# Reading an antibody interface with a Bacteroidota peroxiredoxin

The starting design was an antibody Fv that sat against helices and neighbouring loops of its target, a peroxiredoxin from Bacteroidota. Every structure here was predicted, and every binding outcome was computed from those structures rather than measured.

Target: MAKLTIGLSSGSIDKLTGAGVMMTGAAADDYEIEVYVLLTAARAFIKGNETLTDSVVEYPAHREYMIDKLNELNTPSWYEFFEQAKEFTDVKIYICSLAGKLWGGEKKEDFVDIVDGLCGIGQYLDAANEADLHINI

Starting design: VH: QVQLVQSGAEVKKPGSSVKVSCKASGYTGKLNYIHWVRQAPGQGLEWIGVIDINSGMTAYNQKFKGRATITADKSTSTAYMELSSLRSEDTAVYYCARRLRIGGRWVRYFSVWGQGTLVTVSS VL: QIQLTQSPSSLSASVGDRVTITCSASSSLNYIYWYQQKPGKAPKAWIYKTSNLQSGVPSRFSGSGSGTDYTLTISSLQPEDFATYYCQQNDKAPRTFGGGTKVEIK

Predicted complex (target, then binder):
């Protein structure tokens, strides 16, 4: 089975939605997926924060437009895309410990249910080095 | 109330195919997953695969790839599981199952099950 | 795939007995899930995330464990607890189930 490793550097809905689309596509092609949630991305994975729509990195003035358009198109949320990938292939989601602490998360239980564990940066670097495909978003 | 209703029992000969249906009702959402699980007599449970009825996206247990085909009819909210090249070892109760959304989150276990469809393969 | 080995495969016990069922995984898991199945019925979700009882499950049931070793315990067996119990993992594809433990009342 091919392995995709994703480094997540942003918790903004445009970036997370893009990551979700990539994960769903990889799941359809029989990839195993490891996701490493880095620094600012970890905010979105704190329990309760998965519903936030408060930021967009690209074209921030278009935040409301993008949200309205995604709803009009009946597009799953980024969290729903991540859940879908976990239904269809082996997906592991790890929070960098420093990133978690930045946003008040110290234990796995402080994060949304799709999170599989905490990690250090060395684990991410090893996974990226061993992956068939590595993407940082 | 979410319900899963399956087609009736079938008796098949070795080498033939069977197609079991599962109609989902009471669910309203963007993602509509139906899982298939089987249970041979006196045996444990074995996961076969999953479909999203709305998109048609599927995934299979590698053991069943090439023999199992999972499809859906979005307009009737019905999933189908077809198993080909049947052998006596395929005699089992075939279940469809799904997860529920509790507290705004998908649970990670099968909370709703169909009634089961007995498929008997005998020569 | 991850193999789940349940022990014992069957047991007979008297009403009031303490019953322990084990589930051993071929590699480490974050959580285990338990189902109860009565003859002729579909499985029912029973214990989730290792130790949490589903709504309506009597407090005499408990779950514990970590890593590769998990248990389901019935502190005082009742006649309605006659069933087969299955463990399940959802950590690595494909999802797998244990072979089951049939609990019979003496």
């Amino acid at each position: 089975m091919a392995k995709l490793t994703i480094g997540l550097s942003s918790g903004s809905i445009d970036k997370l939605t893009g990551a979700g689309v990539m994960m769903t596509g990889a799941a359809a092609d029989d990839y195993e997926i490891e996701v490493y949630v880095l620094l600012t991305a970890a905010r979105a994975f704190i329990k309760g924060n998965e519903t936030l729509t408060d930021s967009v990195v690209e074209y921030p003035a278009h935040r409301e437009y993008m949200i309205d358009k995604l709803n009009e198109l009946n597009t799953p949320s980024w969290y729903e895309f991540f859940e879908q990938a976990k239904e269809f292939t082996d997906v592991k989601i790890y929070i960098c410990s420093l990133a978690g602490k930045l946003w008040g998360g110290e234990k796995k239980e402080d994060f949304v249910d799709i999170v599989d564990g905490l990690c250090g940066i060395g684990q991410y670097l090893d996974a990226a080095n061993e992956a068939d495909l590595h993407i940082n978003i | 109330q979410v319900q899963l209703v399956q087609s009736g029992a079938e008796v098949k000969k070795p080498g033939s195919s069977v197609k079991v249906s599962c109609k989902a009702s009471g669910y309203t959402g963007k993602l509509n997953y139906i899982h298939w699980v089987r249970q041979a007599p006196g045996q444990g449970l074995e996961w076969i695969g999953v479909i999203d009825i709305n998109s048609g996206m599927t995934a299979y247990n590698q053991k069943f790839k090439g023999r199992a085909t999972i499809t859906a009819d979005k307009s009737t909210s019905t999933a189908y599981m077809e198993l080909s090249s049947l052998r006596s070892e395929d005699t089992a109760v075939y279940y469809c199952a799904r997860r529920l959304r509790i507290g705004g989150r998908w649970v990670r276990y099968f909370s709703v099950w169909g009634q089961g469809t007995l498929v008997t393969v005998s020569s | 795939q991850i193999q789940l080995t349940q022990s014992p495969s069957s047991l007979s016990a008297s009403v009031g007995d303490r019953v322990t069922i084990t589930c051993s995984a071929s590699s480490s898991l974050n959580y285990i899930y338990w189902y109860q199945q009565k003859p002729g019925k579909a499985p029912k979700a029973w214990i989730y995330k290792t130790s949490n009882l589903q709504s309506g499950v009597p407090s005499r049931f408990s779950g514990s464990g970590s890593g590769t070793d998990y248990t389901l315990t019935i502190s005082s067996l009742q006649p309605e607890d006659f069933a087969t119990y299955y463990c399940q993992q959802n950590d690595k594809a494909p999802r797998t189930f244990g072979g089951g433990t049939k609990v019979e009342i003496k």

Numbering runs sequentially along each chain, and binder residues carry the label VH or VL.

The Fv gathered around target E87 and F88. VH H35, VH R99 and VL R95 made polar contacts with the glutamate, while VH Y33, V50, M57 and A59 surrounded the phenylalanine. Farther out, CDR-H3 reached target E50, E80 and E83, and the VL loops met target D90, K92, K108, D113 and D116. Each candidate was built on the best design so far, called the working design, and compared with it.

## 1. VH Y33K/V50W

VH Y33K/V50W was predicted to bind far worse and was set aside. VH Y33 had rested against target Q84, E87 and F88, and VH V50 against that same phenylalanine. The candidate could not be placed reliably. Losing an aromatic surface or crowding the site with tryptophan could each have been responsible.

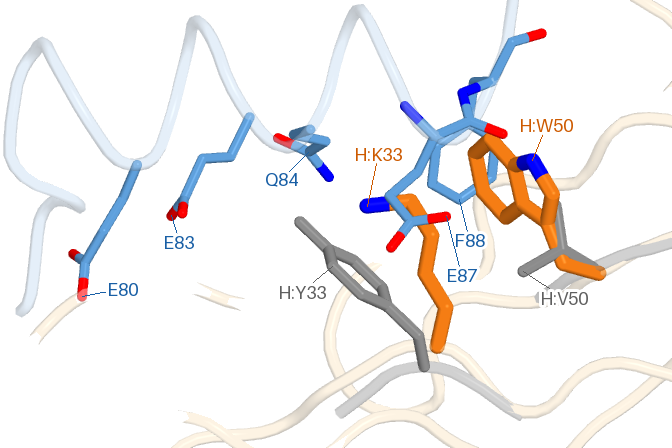
VH Y33K/V50W is laid onto the earlier pose near target Q84, E87 and F88, with old side chains gray, new ones orange and target residues blue. In every panel, a dashed line is a polar contact in that particular model; the description keeps to bonds found in a majority of the models.

## 2. VH L31Y/VL K49L

The candidate carrying VH L31Y/VL K49L scored below the working design and was dropped. VH L31 had only grazed target P76, E80 and Q84, whereas VL K49 had formed a salt bridge with target D113. Leucine cannot replace that charge, but without a dependable pose or separate variants, the tyrosine could not be ruled out as the cause.

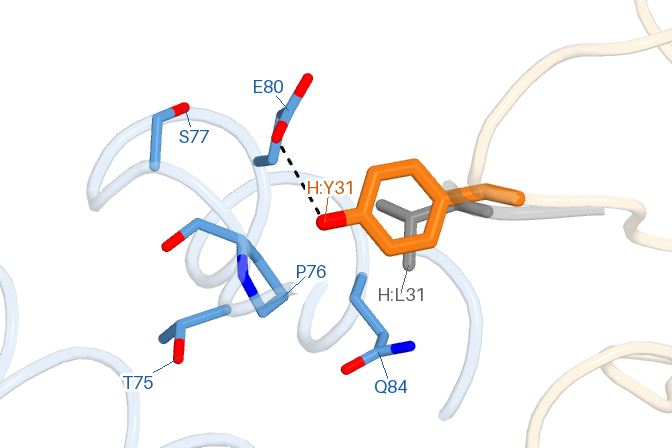
VH L31Y is shown near target P76, E80 and Q84.

## 3. VH K30R/S55D

With VH K30R/S55D, predicted binding was reduced, and neither substitution was kept. VH K30 had leaned on target N74 and hydrogen-bonded to the backbone of target T75, while VH S55 had brushed target Q84. The new pose was uncertain. An added carboxylate may have suited this acidic surface poorly, or arginine may have fitted less well than lysine.

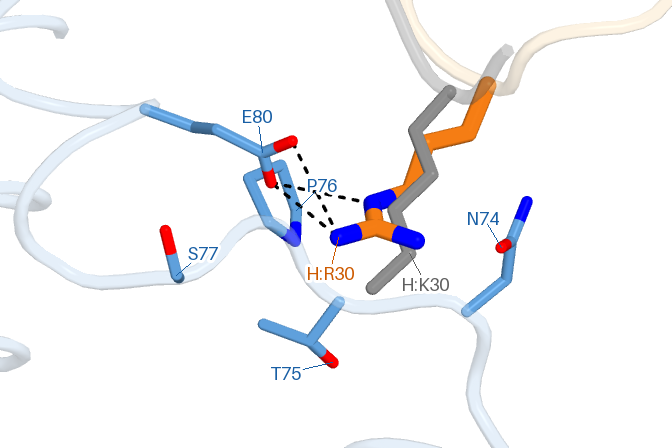
VH K30R appears beside target N74, T75 and E80.

## 4. VL K92T

VL K92T left predicted binding essentially unchanged, so the lysine stayed. It had lain against target D90, whereas threonine hydrogen-bonded to the target's own K92. One modest interaction seemed to compensate for the other.

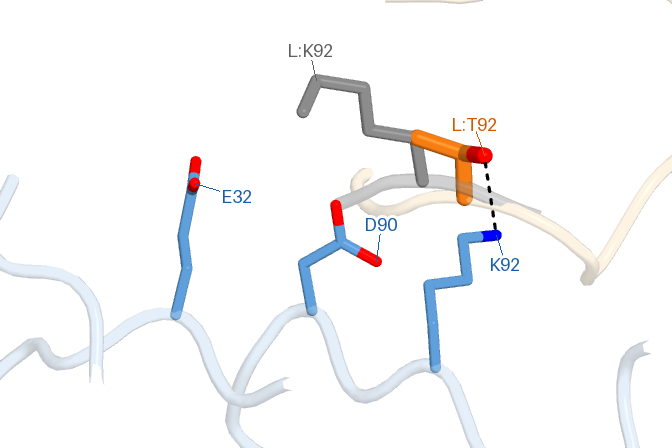
VL K92T is drawn with target E32, D90 and K92.

## 5. VH L31K/VL A93Y

VH L31K/VL A93Y underperformed in silico and was discarded. VH L31 had made only glancing contact, and VL A93 had sat against target D90. No trustworthy pose emerged, so the contacts could not show whether the new charge or the bulky ring was at fault.

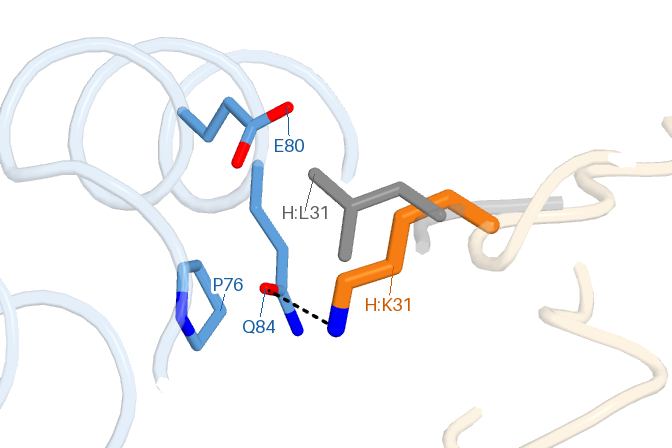
VH L31K is shown with target P76, E80 and Q84.

## 6. VH W106L

VH W106L was predicted to bind more tightly and became the working design. Tryptophan had pressed against target E83. Leucine instead hydrogen-bonded to that residue through its backbone and touched target E87. Because the new bond came from the main chain, the smaller side chain may have helped by letting CDR-H3 settle against the helix.

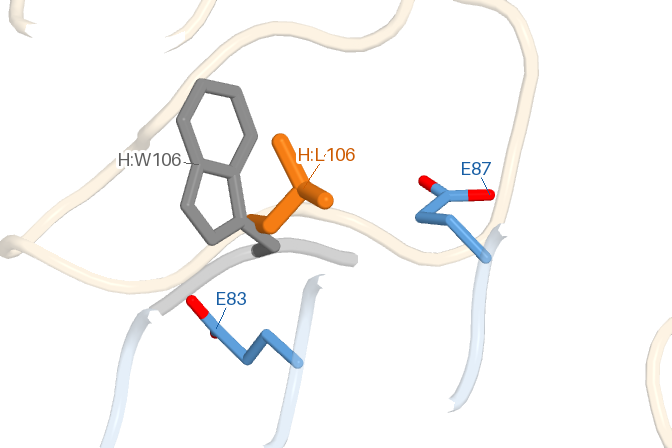
VH W106L appears with target E83 and E87.

## 7. VH D52P

Introducing VH D52P greatly reduced predicted binding, and aspartate was retained. It had scarcely met target Q84 and F88, yet the proline variant had no reliable placement. Proline restricts the backbone and lacks an amide hydrogen, so it may have distorted CDR-H2, which supplied much of the surface around target F88. A residue with little direct contact can still support its neighbours.

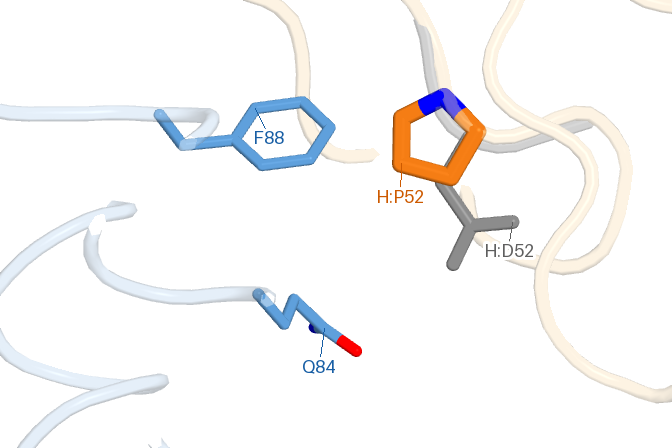
VH D52P is laid onto the earlier pose beside target Q84 and F88.

## 8. VH T58F/VL K92Y

VH T58F/VL K92Y scored far below the working design and went no further. VH F58 merely skimmed target F88, as threonine had. VL K92, which by now formed a salt bridge with target D90, gave way to a tyrosine lying against target K92. VH K30 also lost its packing against target T75. These losses may have contributed, but the effects of the substitutions could not be separated.

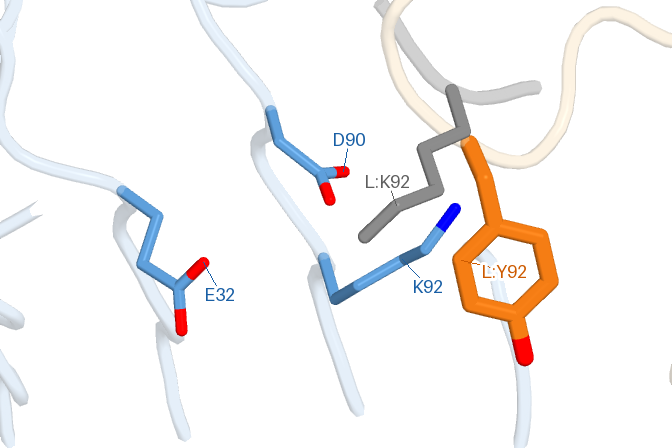
VL K92Y is shown near target E32, D90 and K92.

## 9. VH V50M

The VH V50M candidate was predicted to bind more weakly, so valine remained. Methionine preserved the contact with target F88 and also reached target E87. Touching more of the target evidently did not ensure a better fit, perhaps because the long, flexible side chain intruded on the polar network around the glutamate.

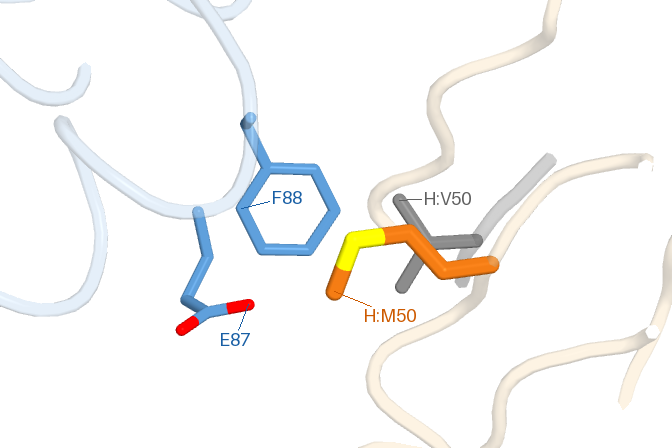
VH V50M is drawn beside target E87 and F88.

## 10. VL A93L

With VL A93L, predicted binding was greatly improved, and the substitution joined VH W106L in the working design. Leucine kept alanine's backbone hydrogen bond to target D90 and added packing against target T89. It plausibly filled space that a methyl group had left open. The gain came even though VH L31 lost packing against target P76, as did VH R101 against target E80.

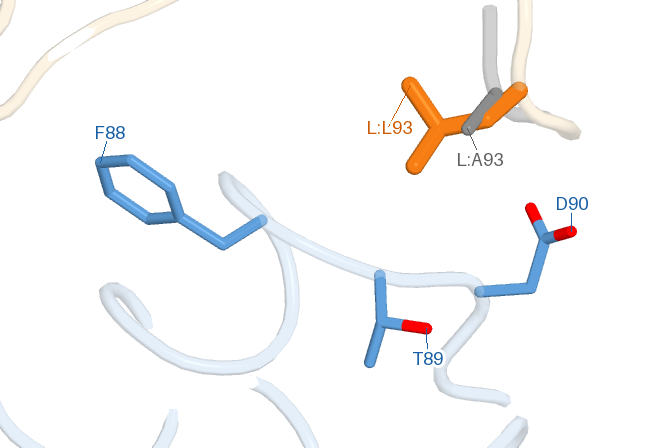
VL A93L appears with target F88, T89 and D90.

## 11. VH V50I

VH V50I scored about level with the working design and was not adopted. Isoleucine met target F88 as valine had, while packing against target E87 shifted from VH H35 to VH L106. Set beside the methionine result, this suggested a preference for compact, beta-branched side chains here.

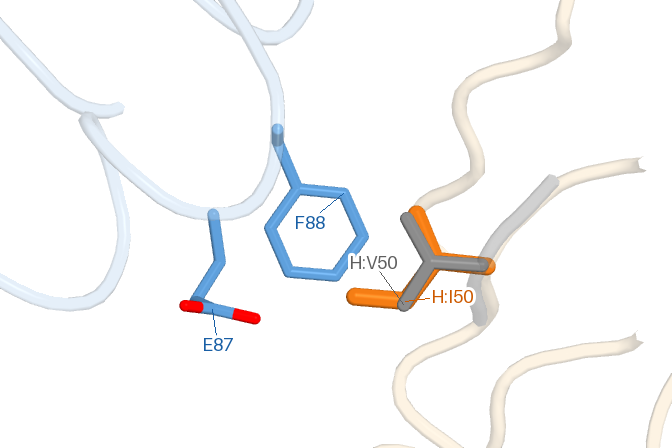
VH V50I is shown beside target E87 and F88.

## 12. VH R105H/VL N90E

VH R105H/VL N90E outperformed the working design in silico, and both substitutions were carried forward. Histidine replaced arginine's salt bridge to target E50 with a hydrogen bond and stayed against target Y79. VL position 90 had no consistent target contact before or after. Elsewhere, VH L31 regained its packing against target P76, and VH K65 lost its salt bridge to target D30. These contacts did not clearly explain the gain, and neither substitution could be credited alone.

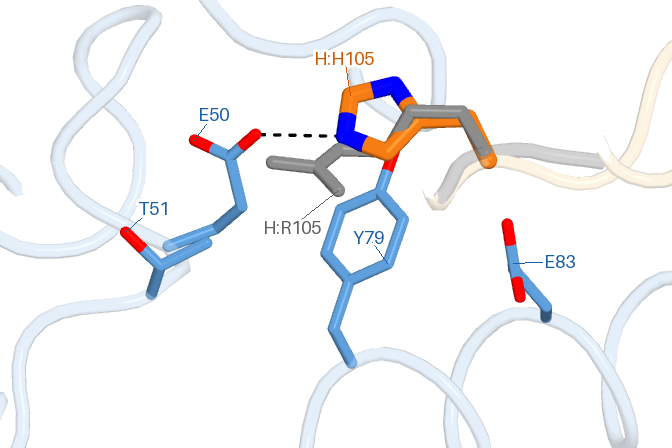
VH R105H is drawn with target E50, Y79 and E83.

## 13. VH L106Y/VL L93T

VH L106Y/VL L93T was predicted to bind worse, so both leucines stayed. The backbone hydrogen bonds to target E83 and D90 survived, but VL T93 traded leucine's packing against target T89 and D90 for another hydrogen bond to the aspartate. VH L31 slipped from target P76, while salt bridges returned between VH K65 and target D30 and between VH R101 and target E80. Lost packing may have outweighed the polar gains, although restoring an aromatic ring at VH 106 could also have hurt.

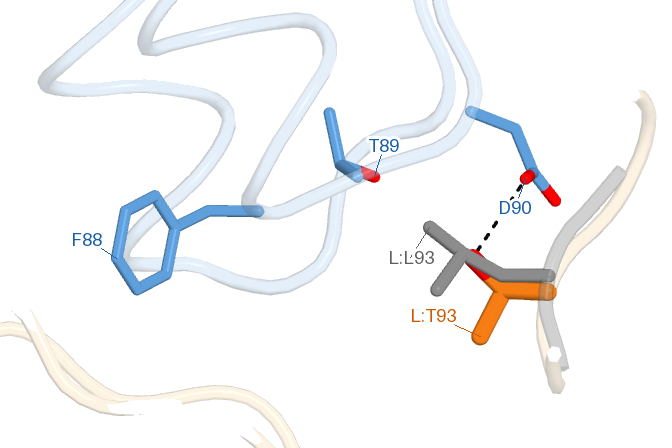
VL L93T appears near target F88, T89 and D90.

## 14. VL R95S

Predicted binding was reduced by VL R95S, and the working design stood. Arginine had held target E87 through a salt bridge and a hydrogen bond to the glutamate's backbone, whereas serine made no lasting contact. Hydrogen bonds from VH D52 to target Q84 and from VL N30 to the backbone of target D116 also disappeared. Contacts gained by VH K65 and R108 apparently could not make up for these losses.

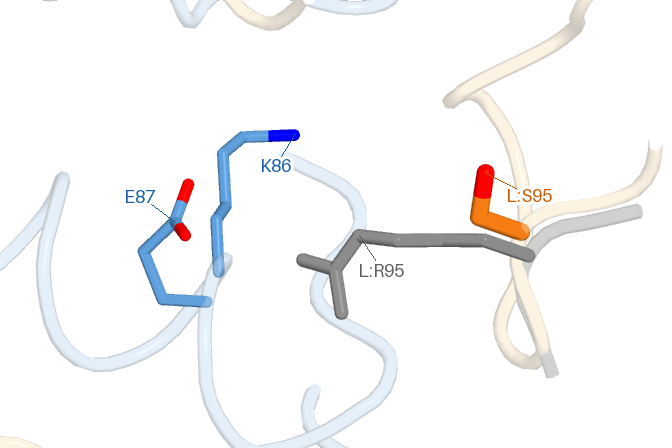
VL R95S is shown with target K86 and E87.

## The final design and what the target wants

The best design overall was candidate 12, carrying VH R105H/W106L and VL N90E/A93L. It was predicted to bind far better than the start, with a confidently modelled interface.

Final design: VH: QVQLVQSGAEVKKPGSSVKVSCKASGYTGKLNYIHWVRQAPGQGLEWIGVIDINSGMTAYNQKFKGRATITADKSTSTAYMELSSLRSEDTAVYYCARRLRIGGHLVRYFSVWGQGTLVTVSS VL: QIQLTQSPSSLSASVGDRVTITCSASSSLNYIYWYQQKPGKAPKAWIYKTSNLQSGVPSRFSGSGSGTDYTLTISSLQPEDFATYYCQQEDKLPRTFGGGTKVEIK

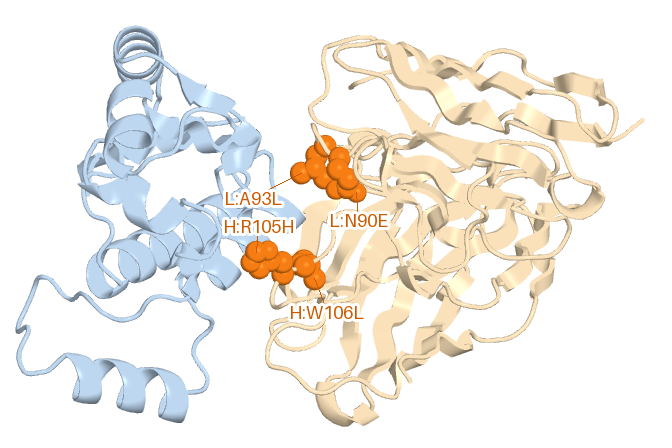
The whole final complex shows the target in pale blue, the binder in pale orange and the side chains that differ from the start as orange spheres.

The predictions favored a binder centred on target E87 and F88. The glutamate was met by VH H35 and by positive charges at VH R99 and VL R95, though only the last was tested. The phenylalanine was enclosed by VH Y33, M57 and A59, with valine or isoleucine preferred at VH 50.

Around that centre, the predictions favored leucine at VL 93 against target T89, and leucine at VH 106 with its backbone bonded to target E83. VH H105 and VL E90 were supported only as a pair, while VL 92 tolerated threonine.

They disfavored methionine at VH 50, proline at VH 52 and serine in place of VL R95. Every candidate that introduced phenylalanine, tyrosine or tryptophan also scored lower, although each carried a second substitution. Overall, the predictions favored moderately sized aliphatic side chains that fitted closely around an intact charged centre.